# Tuning an antibody against a PucR helix-turn-helix protein

The target is a PucR C-terminal helix-turn-helix domain-containing protein from Actinomycetes, possibly a single domain of it. Its site spans helices and loops, mixing charged side chains, hydrophobic surface and exposed backbone.

Target sequence: MIGPVIAASLGPGPVLRRGGNWAGWSGLPPDRLAGRLTECLRALPAPCSAGVGAQAADLSGMEESLLGAEAAALVSPAGVVARADRLGPARLLAALPAGVLRAQARVILGPLLAVDREGTLLETLAAVLDEGGASRAADRLGVHRNTVTTRLDRIRAAGFDVDDPATRLALHLACHVLR

Starting antibody Fv: VH: EVQLQQSGAELVKPGASVKLSCTASGFSITKYRMHWVKQRPEQGLEWIGRISTFVGKIKYDPKFQGKATITADTSSNTAYLQLSSLTSEDTAVYYCARNESLHYWGQGTTLTVSS VL: DIVLTQSQKFMSTSVGDRVSVTCKASQNVGSNLAWYQQKPGQSPKALIYSASYRNSGVPDRFTGSGSGTDFTLTISNVQSEDLAEYFCQQNYDSILTFGGGTKLEIK

The two are predicted to dock like this:
């Protein structure tokens, strides 16, 4: 029931379905479009979020604007319209295609998950990557730093090294999407 | 500041079910283990179980298997404890707590099961 | 299940004294033991983790010691506000257990 309401509120432009979302475009400036979408969200029978892309100068800019709108919608709380041109850096991670990435993260971390029945090593890996060091990770986990160091040795034995700059970003991203 | 705000006192009849809540502020429950602990007068502290939404694991003490159901709603940053088939033995104060070593505790919810 | 035994249920002491609360585990738990303080009408407060490390904000007069099966919480220079029940807790096993508690009374 979301598509027709959005299309009517956005004006006469086309409406597309993208992933789990509905998308459309408008000739309105982003602030005016955000206002119209806020009204639309109030009219919906279920909680939804929406995103508004940056204003585009041509058709190639429209594609970028739509992708930005989709990313903004994914980070937006229900009933809120987010603007892509106002996203904070940390909210970009919430816009990632979590379902696909989560499946790949499980494959990537498979050797660790196979020996980590209680999830303790995965929790420790995530904490070290999030906090940037064993001491701050220990504080977050509520254990002594030596416990973290011992767990990092076990994580390394499973094939994962938090100190390897070639893979650190991918490991950190994998931990993020599993959340 | 880290806070765990628990739902208010409950008075319920035997045989009913109840769902207690623990809402976190100052941190995301997706990053920490969340625990439930039962305390009856004269009987000390009993660990019920824990949930880690990050790794998708829930663990119960076998004594509470079938009695307790731990869930979480990451969008509201809230952990839940549901207790079924209530008896007088379920009358207690229930705490939620955070971390492997239970560094932070909620204020407790008093549950009274009485006819 | 790992059983934690606090053999003294009650202890009485005076301000300025030194008191030791003991906890014995039914099997080796290494250093995976914590201590909690619960004052009347309050939630438990974490004192010691990993057998011997104080949580932030815990006074130096609280010290934890021991490993394996025998653990001790020592309170030196006892203060009137230390009136509380003290619990040990192990997190070696995936199922956490608590000791029965020791109530410290201060005359």
């Amino acid at each position: 029931m979301i598509g027709p309401v959005i299309a009517a509120s956005l004006g006469p432009g086309p409406v597309l379905r993208r992933g789990g979302n509905w998308a459309g475009w408008s000739g309105l400036p982003p602030d005016r479009l955000a206002g119209r979408l806020t009204e639309c969200l109030r009219a919906l029978p279920a909680p939804c979020s929406a995103g508004v892309g940056a204003q585009a100068a041509d058709l190639s800019g429209m594609e970028e604007s739509l992708l930005g709108a989709e990313a903004a919608a994914l980070v937006s709380p229900a009933g809120v319209v987010a603007r892509a041109d106002r996203l904070g850096p940390a909210r970009l991670l919430a816009a990632l295609p979590a379902g696909v990435l989560r499946a790949q993260a499980r494959v990537i971390l498979g050797p660790l998950l196979a020996v980590d029945r209680e999830g303790t090593l995965l929790e420790t890996l995530a904490a070290v990557l999030d906090e940037g060091g064993a001491s701050r990770a220990a504080d977050r986990l509520g254990v002594h730093r030596n416990t973290v160091t011992t767990r990092l040795d076990r994580i390394r034995a499973a094939g994962f090294d938090v100190d390897d700059p070639a893979t650190r970003l991918a490991l950190h991203l994998a931990c993020h999407v599993l959340r | 500041e880290v806070q765990l705000q628990q739902s208010g006192a409950e008075l319920v009849k035997p045989g009913a079910s109840v769902k207690l809540s623990c809402t976190a502020s100052g941190f995301s429950i997706t990053k920490y283990r969340m625990h439930w602990v039962k305390q009856r007068p004269e009987q000390g502290l009993e660990w019920i179980g824990r949930i880690s939404t990050f790794v998708g694991k829930i663990k119960y003490d076998p004594k509470f298997q079938g009695k307790a159901t731990i869930t979480a709603d990451t969008s509201s940053n809230t952990a839940y404890l549901q207790l079924s088939s209530l008896t007088s033995e379920d009358t207690a104060v229930y705490y939620c707590a955070r971390n492997e070593s239970l560094h932070y505790w909620g204020q407790g919810t008093t549950l009274t099961v009485s006819s | 299940d790992i059983v934690l035994t606090q053999s003294q249920k009650f202890m009485s002491t005076s301000v300025g004294d030194r008191v030791s609360v003991t906890c014995k585990a039914s099997q080796n738990v290494g250093s995976n033991l914590a201590w909690y303080q619960q004052k009347p009408g309050q939630s438990p407060k974490a004192l010691i983790y990993s057998a011997s490390y104080r949580n932030s904000g815990v006074p130096d007069r609280f010290t934890g010691s021991g490993s394996g099966t025998d653990f001790t919480l020592t309170i030196s220079n006892v203060q009137s506000e230390d009136l509380a029940e003290y619990f040990c807790q192990q997190n070696y096993d995936s199922i956490l257990t608590f000791g029965g508690g020791t109530k410290l009374e201060i005359k």

Numbering runs sequentially along each chain. The site includes target E118 and E123, a hydrophobic patch around L122 and L178, the stretch from R140 to H144, and R151. All structures and binding effects here come from computation rather than experiment. Each variant is built on and compared with the template, the best design so far.

## Variant 1

What happens with heavy-chain F54W/N99M and light-chain Y53S?

Predicted binding is greatly reduced. In the template, heavy-chain F54 lies against target L122, E123, A126, C175, L178 and R179. Heavy-chain N99 hydrogen-bonds to the target's R140 backbone, and light-chain Y53 to target H144. The variant cannot be placed reliably, so its contacts are unknown, and no single mutation can be blamed.

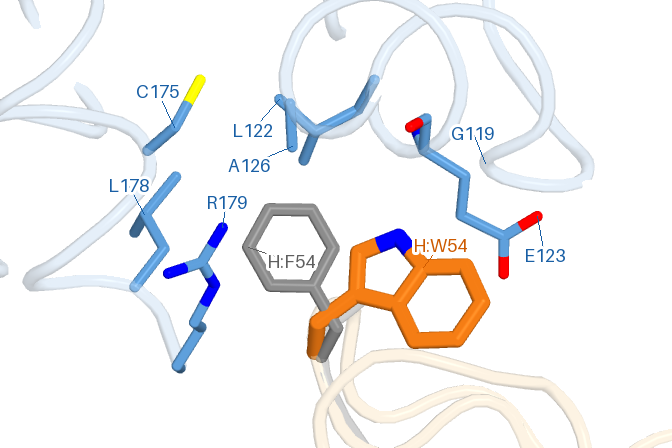
Heavy-chain F54W, overlaid on the template's pose near target L122, C175 and L178, with the old side chain gray, the new orange and target residues blue. Here and below, any dashes link polar atoms that lie close in one sampled model; the text goes by what most predictions agree on, which may be fewer bonds.

## Variant 2

How does heavy-chain R50S fare?

It scores below the template. This CDR-H2 arginine forms a salt bridge with target E118, whereas the short, neutral serine makes no lasting contact. Heavy-chain K59 now touches E118, but heavy-chain R33 loses its hydrogen bond to target T120 and its packing on E123. The bridge probably steadies neighbouring contacts too.

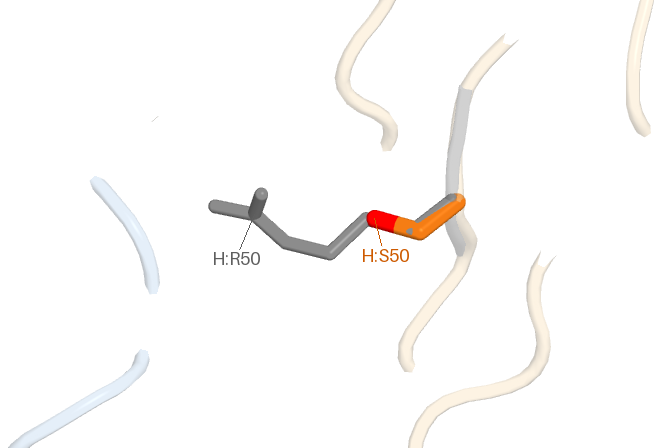
Heavy-chain R50S, with the old binder overlaid on the new pose and no target residue near enough to draw.

## Variant 3

What does heavy-chain S52I do?

Predicted binding is improved, and this becomes the template. Serine's hydrogen bond to target E123 gives way to isoleucine packing against the same residue, while heavy-chain N99 gains contact with target G142. Glutamate has a hydrocarbon stem beneath its charge, and covering it may be worth more than a hydrogen bond that water could supply.

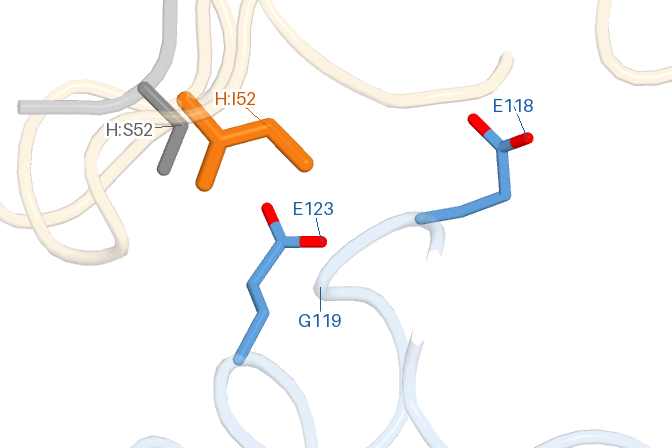
Heavy-chain S52I beside target E118, G119 and E123.

## Variant 4

What follows from heavy-chain N99W?

By the model, this variant is far less likely to bind. The CDR-H3 asparagine hydrogen-bonds to the target's R140 backbone and rests against L141 and G142. With tryptophan, no dependable pose emerges. Its large rings plausibly cannot fit so near the target's main chain.

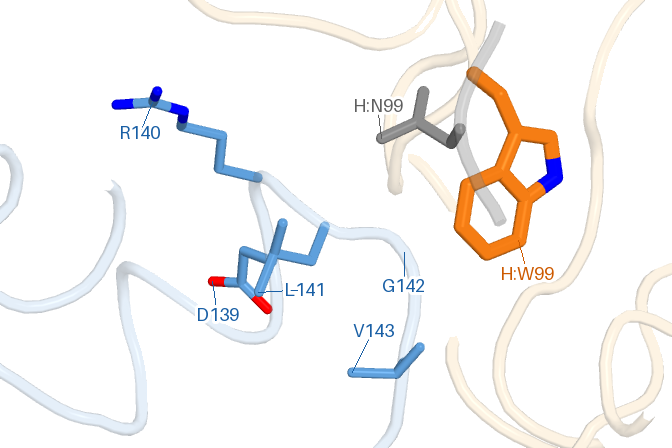
Heavy-chain N99W beside target D139 through V143.

## Variant 5

How does heavy-chain F54L/V55A compare?

It scores above the template, and both mutations are carried forward. Leucine keeps phenylalanine's contacts with target L122, L178 and R179 but gives up E123, A126 and C175. Alanine touches target G119, where valine touched L122.

Heavy-chain T30 now reaches target R179, heavy-chain I52 reaches G119, and heavy-chain R33 adds a backbone hydrogen bond with E123, although heavy-chain N99 loses its packing. The smaller pair may let CDR-H2 settle closer, but their separate contributions are unknown.

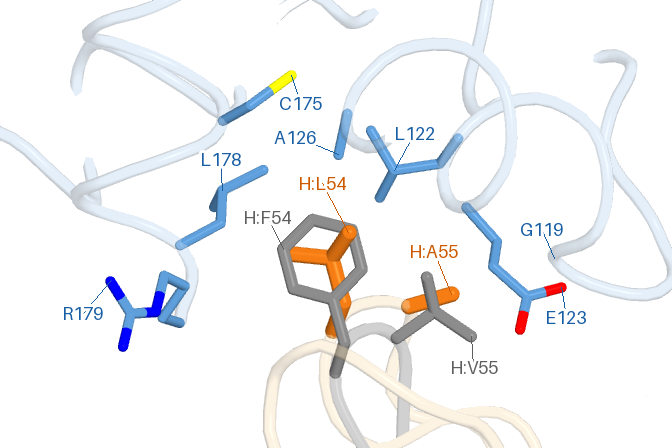
Heavy-chain F54L/V55A near target G119, L122, L178 and R179.

## Variant 6

What is the effect of heavy-chain R33K/L54I?

Predicted binding is sharply reduced. Lysine preserves the salt bridge with target E123 but loses arginine's hydrogen bond to T120 and sits near the target's positive R151. Isoleucine retains leucine's contacts and adds target C175. Suspicion therefore falls on lysine, which lacks arginine's broad hydrogen-bonding head, though neither mutation is tested alone.

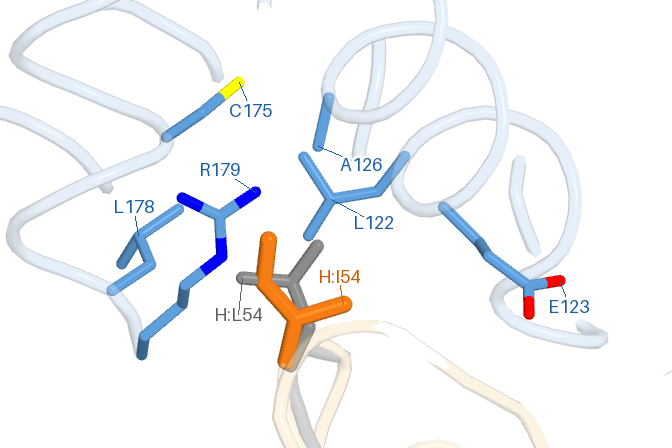
Heavy-chain L54I near target L122, C175, L178 and R179.

## Variant 7

Where does light-chain N32K leave the design?

Predicted binding is essentially unchanged, so the template stays. The CDR-L1 asparagine has no stable target contact, while the longer lysine hydrogen-bonds to target T147. That bond may only repay the cost of immobilizing a flexible, well-hydrated side chain.

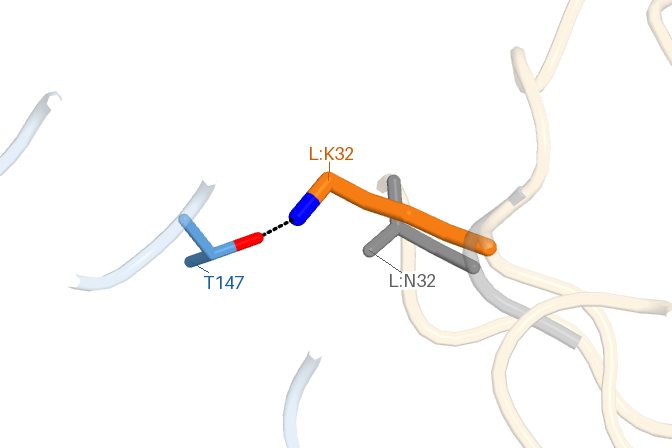
Light-chain N32K beside target T147.

## Variant 8

What comes of heavy-chain T30Y/R33H?

The variant scores far below the template. Beforehand, heavy-chain T30 touches target R179, and heavy-chain R33 engages T120 and E123. Afterwards, the antibody's placement is uncertain. Histidine, shorter and mostly neutral, probably cannot replace arginine's salt bridge, although the bulky tyrosine could also disturb CDR-H1.

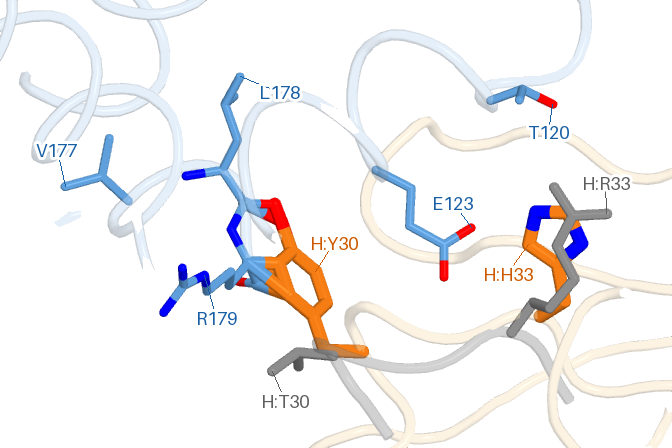
Heavy-chain T30Y/R33H near target T120, E123 and R179.

## Variant 9

How do heavy-chain S28Q/I52L and light-chain Y49H perform together?

The model makes this variant less likely to bind. Heavy-chain position 28 has no persistent contact either way, and leucine touches target G119 and E123 as isoleucine does. In the light-chain framework, tyrosine's packing on target G142 fades to a glancing histidine contact. Light-chain S50 gains contact with target H144, but heavy-chain R33 loses its backbone hydrogen bond with E123. Either loss might contribute.

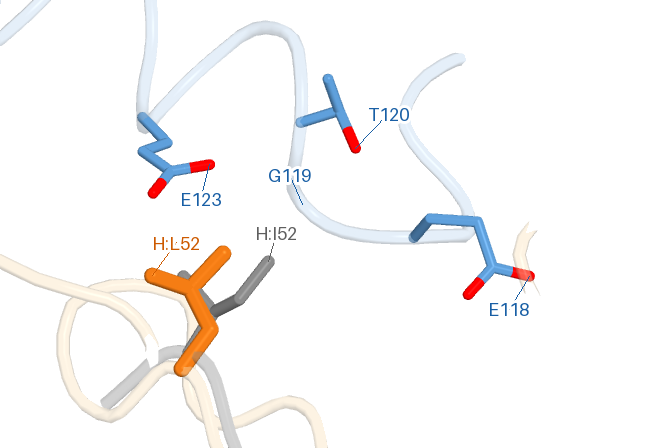
Heavy-chain I52L beside target E118, G119, T120 and E123.

## Variant 10

What does heavy-chain Y32N/L54M yield?

It scores about level with the template and is not kept. Tyrosine's packing on target R140 is replaced by an asparagine hydrogen bond to that residue's backbone. Heavy-chain N99 loses its own bond there and touches target L141. Methionine adds target A126 and C175 to leucine's contacts. These exchanges may cancel, or each may matter little.

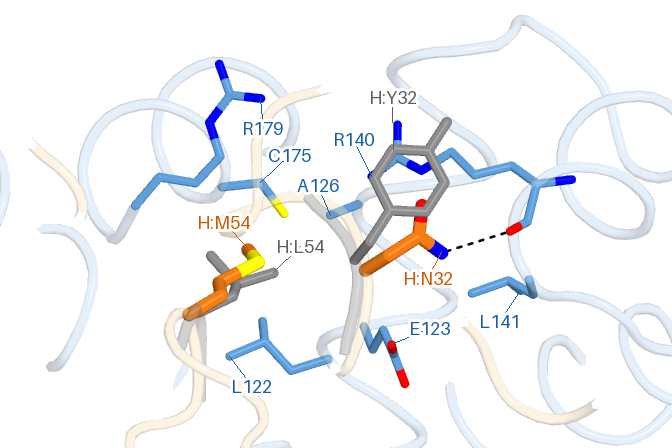
Heavy-chain Y32N/L54M near target L122, A126, R140 and C175.

## Variant 11

What results from heavy-chain H103L with light-chain Y53I/N55H?

This variant is more likely to bind, by the model, and becomes the template. Light-chain I53 still lies against target H144, without tyrosine's hydrogen bond. Heavy-chain position 103 only grazes the target before and after, and light-chain position 55 makes no regular contact in either form. The contacts do not explain the gain.

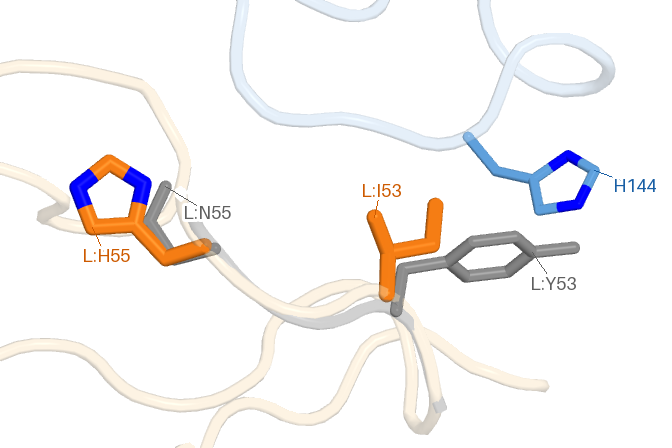
Light-chain Y53I/N55H with target H144.

## Variant 12

How does the design respond to heavy-chain E100L with light-chain S50R?

Predicted binding is greatly reduced. Heavy-chain E100 forms a salt bridge with target R151 and a backbone-to-backbone hydrogen bond with L141, and leucine keeps neither. Light-chain S50 bonds to the backbone of target H144, a residue that arginine merely brushes. Heavy-chain R33 and S101 also lose hydrogen bonds, and R33 now lies near target R151. Removing a negative charge while adding a positive one probably suits this region poorly.

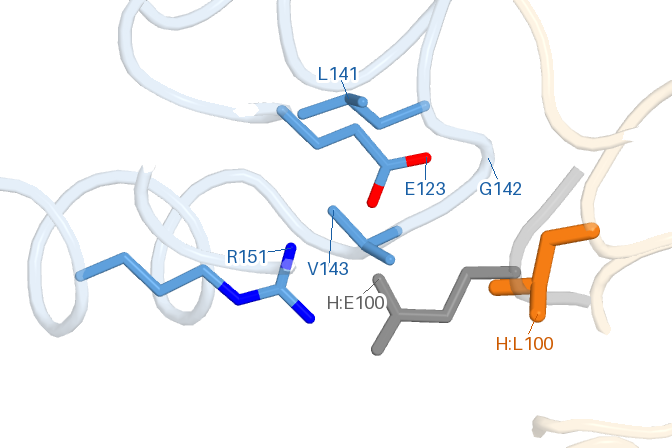
Heavy-chain E100L near target L141, G142, V143 and R151.

## Variant 13

What about heavy-chain L54F/E100D with light-chain I53S?

The combination scores far below the template. Aspartate keeps glutamate's charge but loses both the bridge to target R151 and the bond with L141, suggesting that reach matters. Serine loses isoleucine's contact with target H144. Phenylalanine regains target E123 and A126, while heavy-chain A55 leaves G119 and heavy-chain R33 loses its backbone bond with E123. All three mutations could contribute.

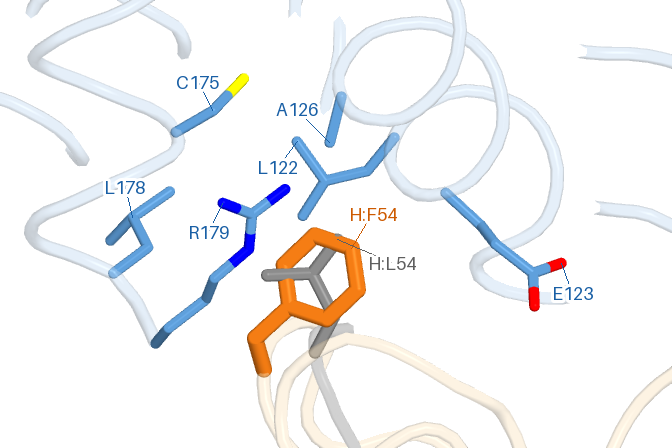
Heavy-chain L54F near target L122, E123, A126 and L178.

## Variant 14

How does heavy-chain R50D/L54T/S101Y turn out?

By the model, it is much less likely to bind. Aspartate forfeits arginine's salt bridge and hydrogen bond with target E118. Threonine, smaller and more polar than leucine, only skims the hydrophobic patch. Tyrosine rests on target V143 in place of serine's bond to the G142 backbone. Variant 2 implicates the lost arginine, but its share here is unknown.

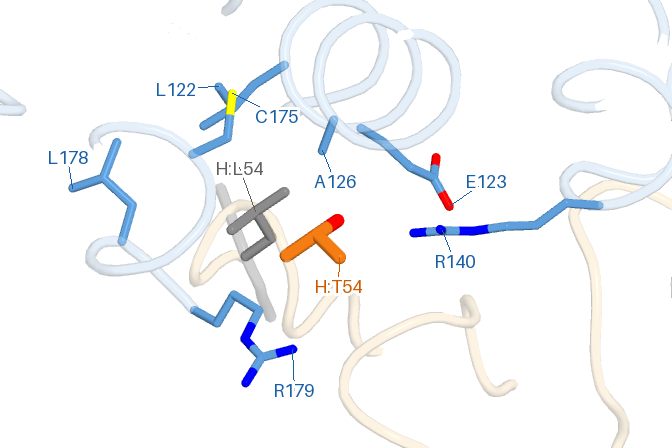
Heavy-chain L54T near target L122, R140, L178 and R179.

## What this target wants

The best design is variant 11, which scores far above the start and has a confidently predicted interface. It carries heavy-chain S52I/F54L/V55A/H103L and light-chain Y53I/N55H.

Final sequence: VH: EVQLQQSGAELVKPGASVKLSCTASGFSITKYRMHWVKQRPEQGLEWIGRIITLAGKIKYDPKFQGKATITADTSSNTAYLQLSSLTSEDTAVYYCARNESLLYWGQGTTLTVSS VL: DIVLTQSQKFMSTSVGDRVSVTCKASQNVGSNLAWYQQKPGQSPKALIYSASIRHSGVPDRFTGSGSGTDFTLTISNVQSEDLAEYFCQQNYDSILTFGGGTKLEIK

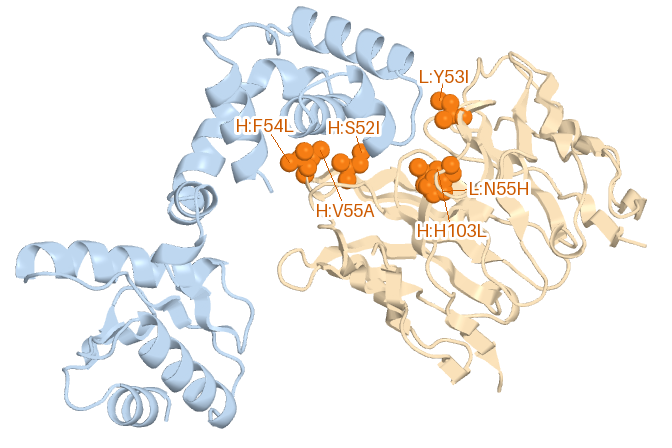
The final complex, with the target pale blue, the binder pale orange and side chains that differ from the start as orange spheres.

The predictions favor long, complementary charges: heavy-chain R33 facing target E123 and T120, heavy-chain R50 facing E118, and heavy-chain E100 facing R151. Of these, only R50 is tested alone. Along the target's backbone from R140 to H144, they favor keeping compact polar residues at heavy-chain N99 and, less certainly, heavy-chain S101 and light-chain S50.

In CDR-H2 they favor modest hydrophobic side chains: heavy-chain I52 against target E123, and the heavy-chain L54/A55 pair against target L122, L178, R179 and G119. Methionine appears tolerated at heavy-chain position 54, at least alongside Y32N. At light-chain position 53, packing on target H144 seems sufficient without a hydrogen bond.

The predictions disfavor a bulky residue at heavy-chain position 99 and designs that shorten, neutralize or reverse the three charged anchors. Even charge-preserving swaps appear in variants that score far below their templates, and an added contact does not by itself improve predicted binding.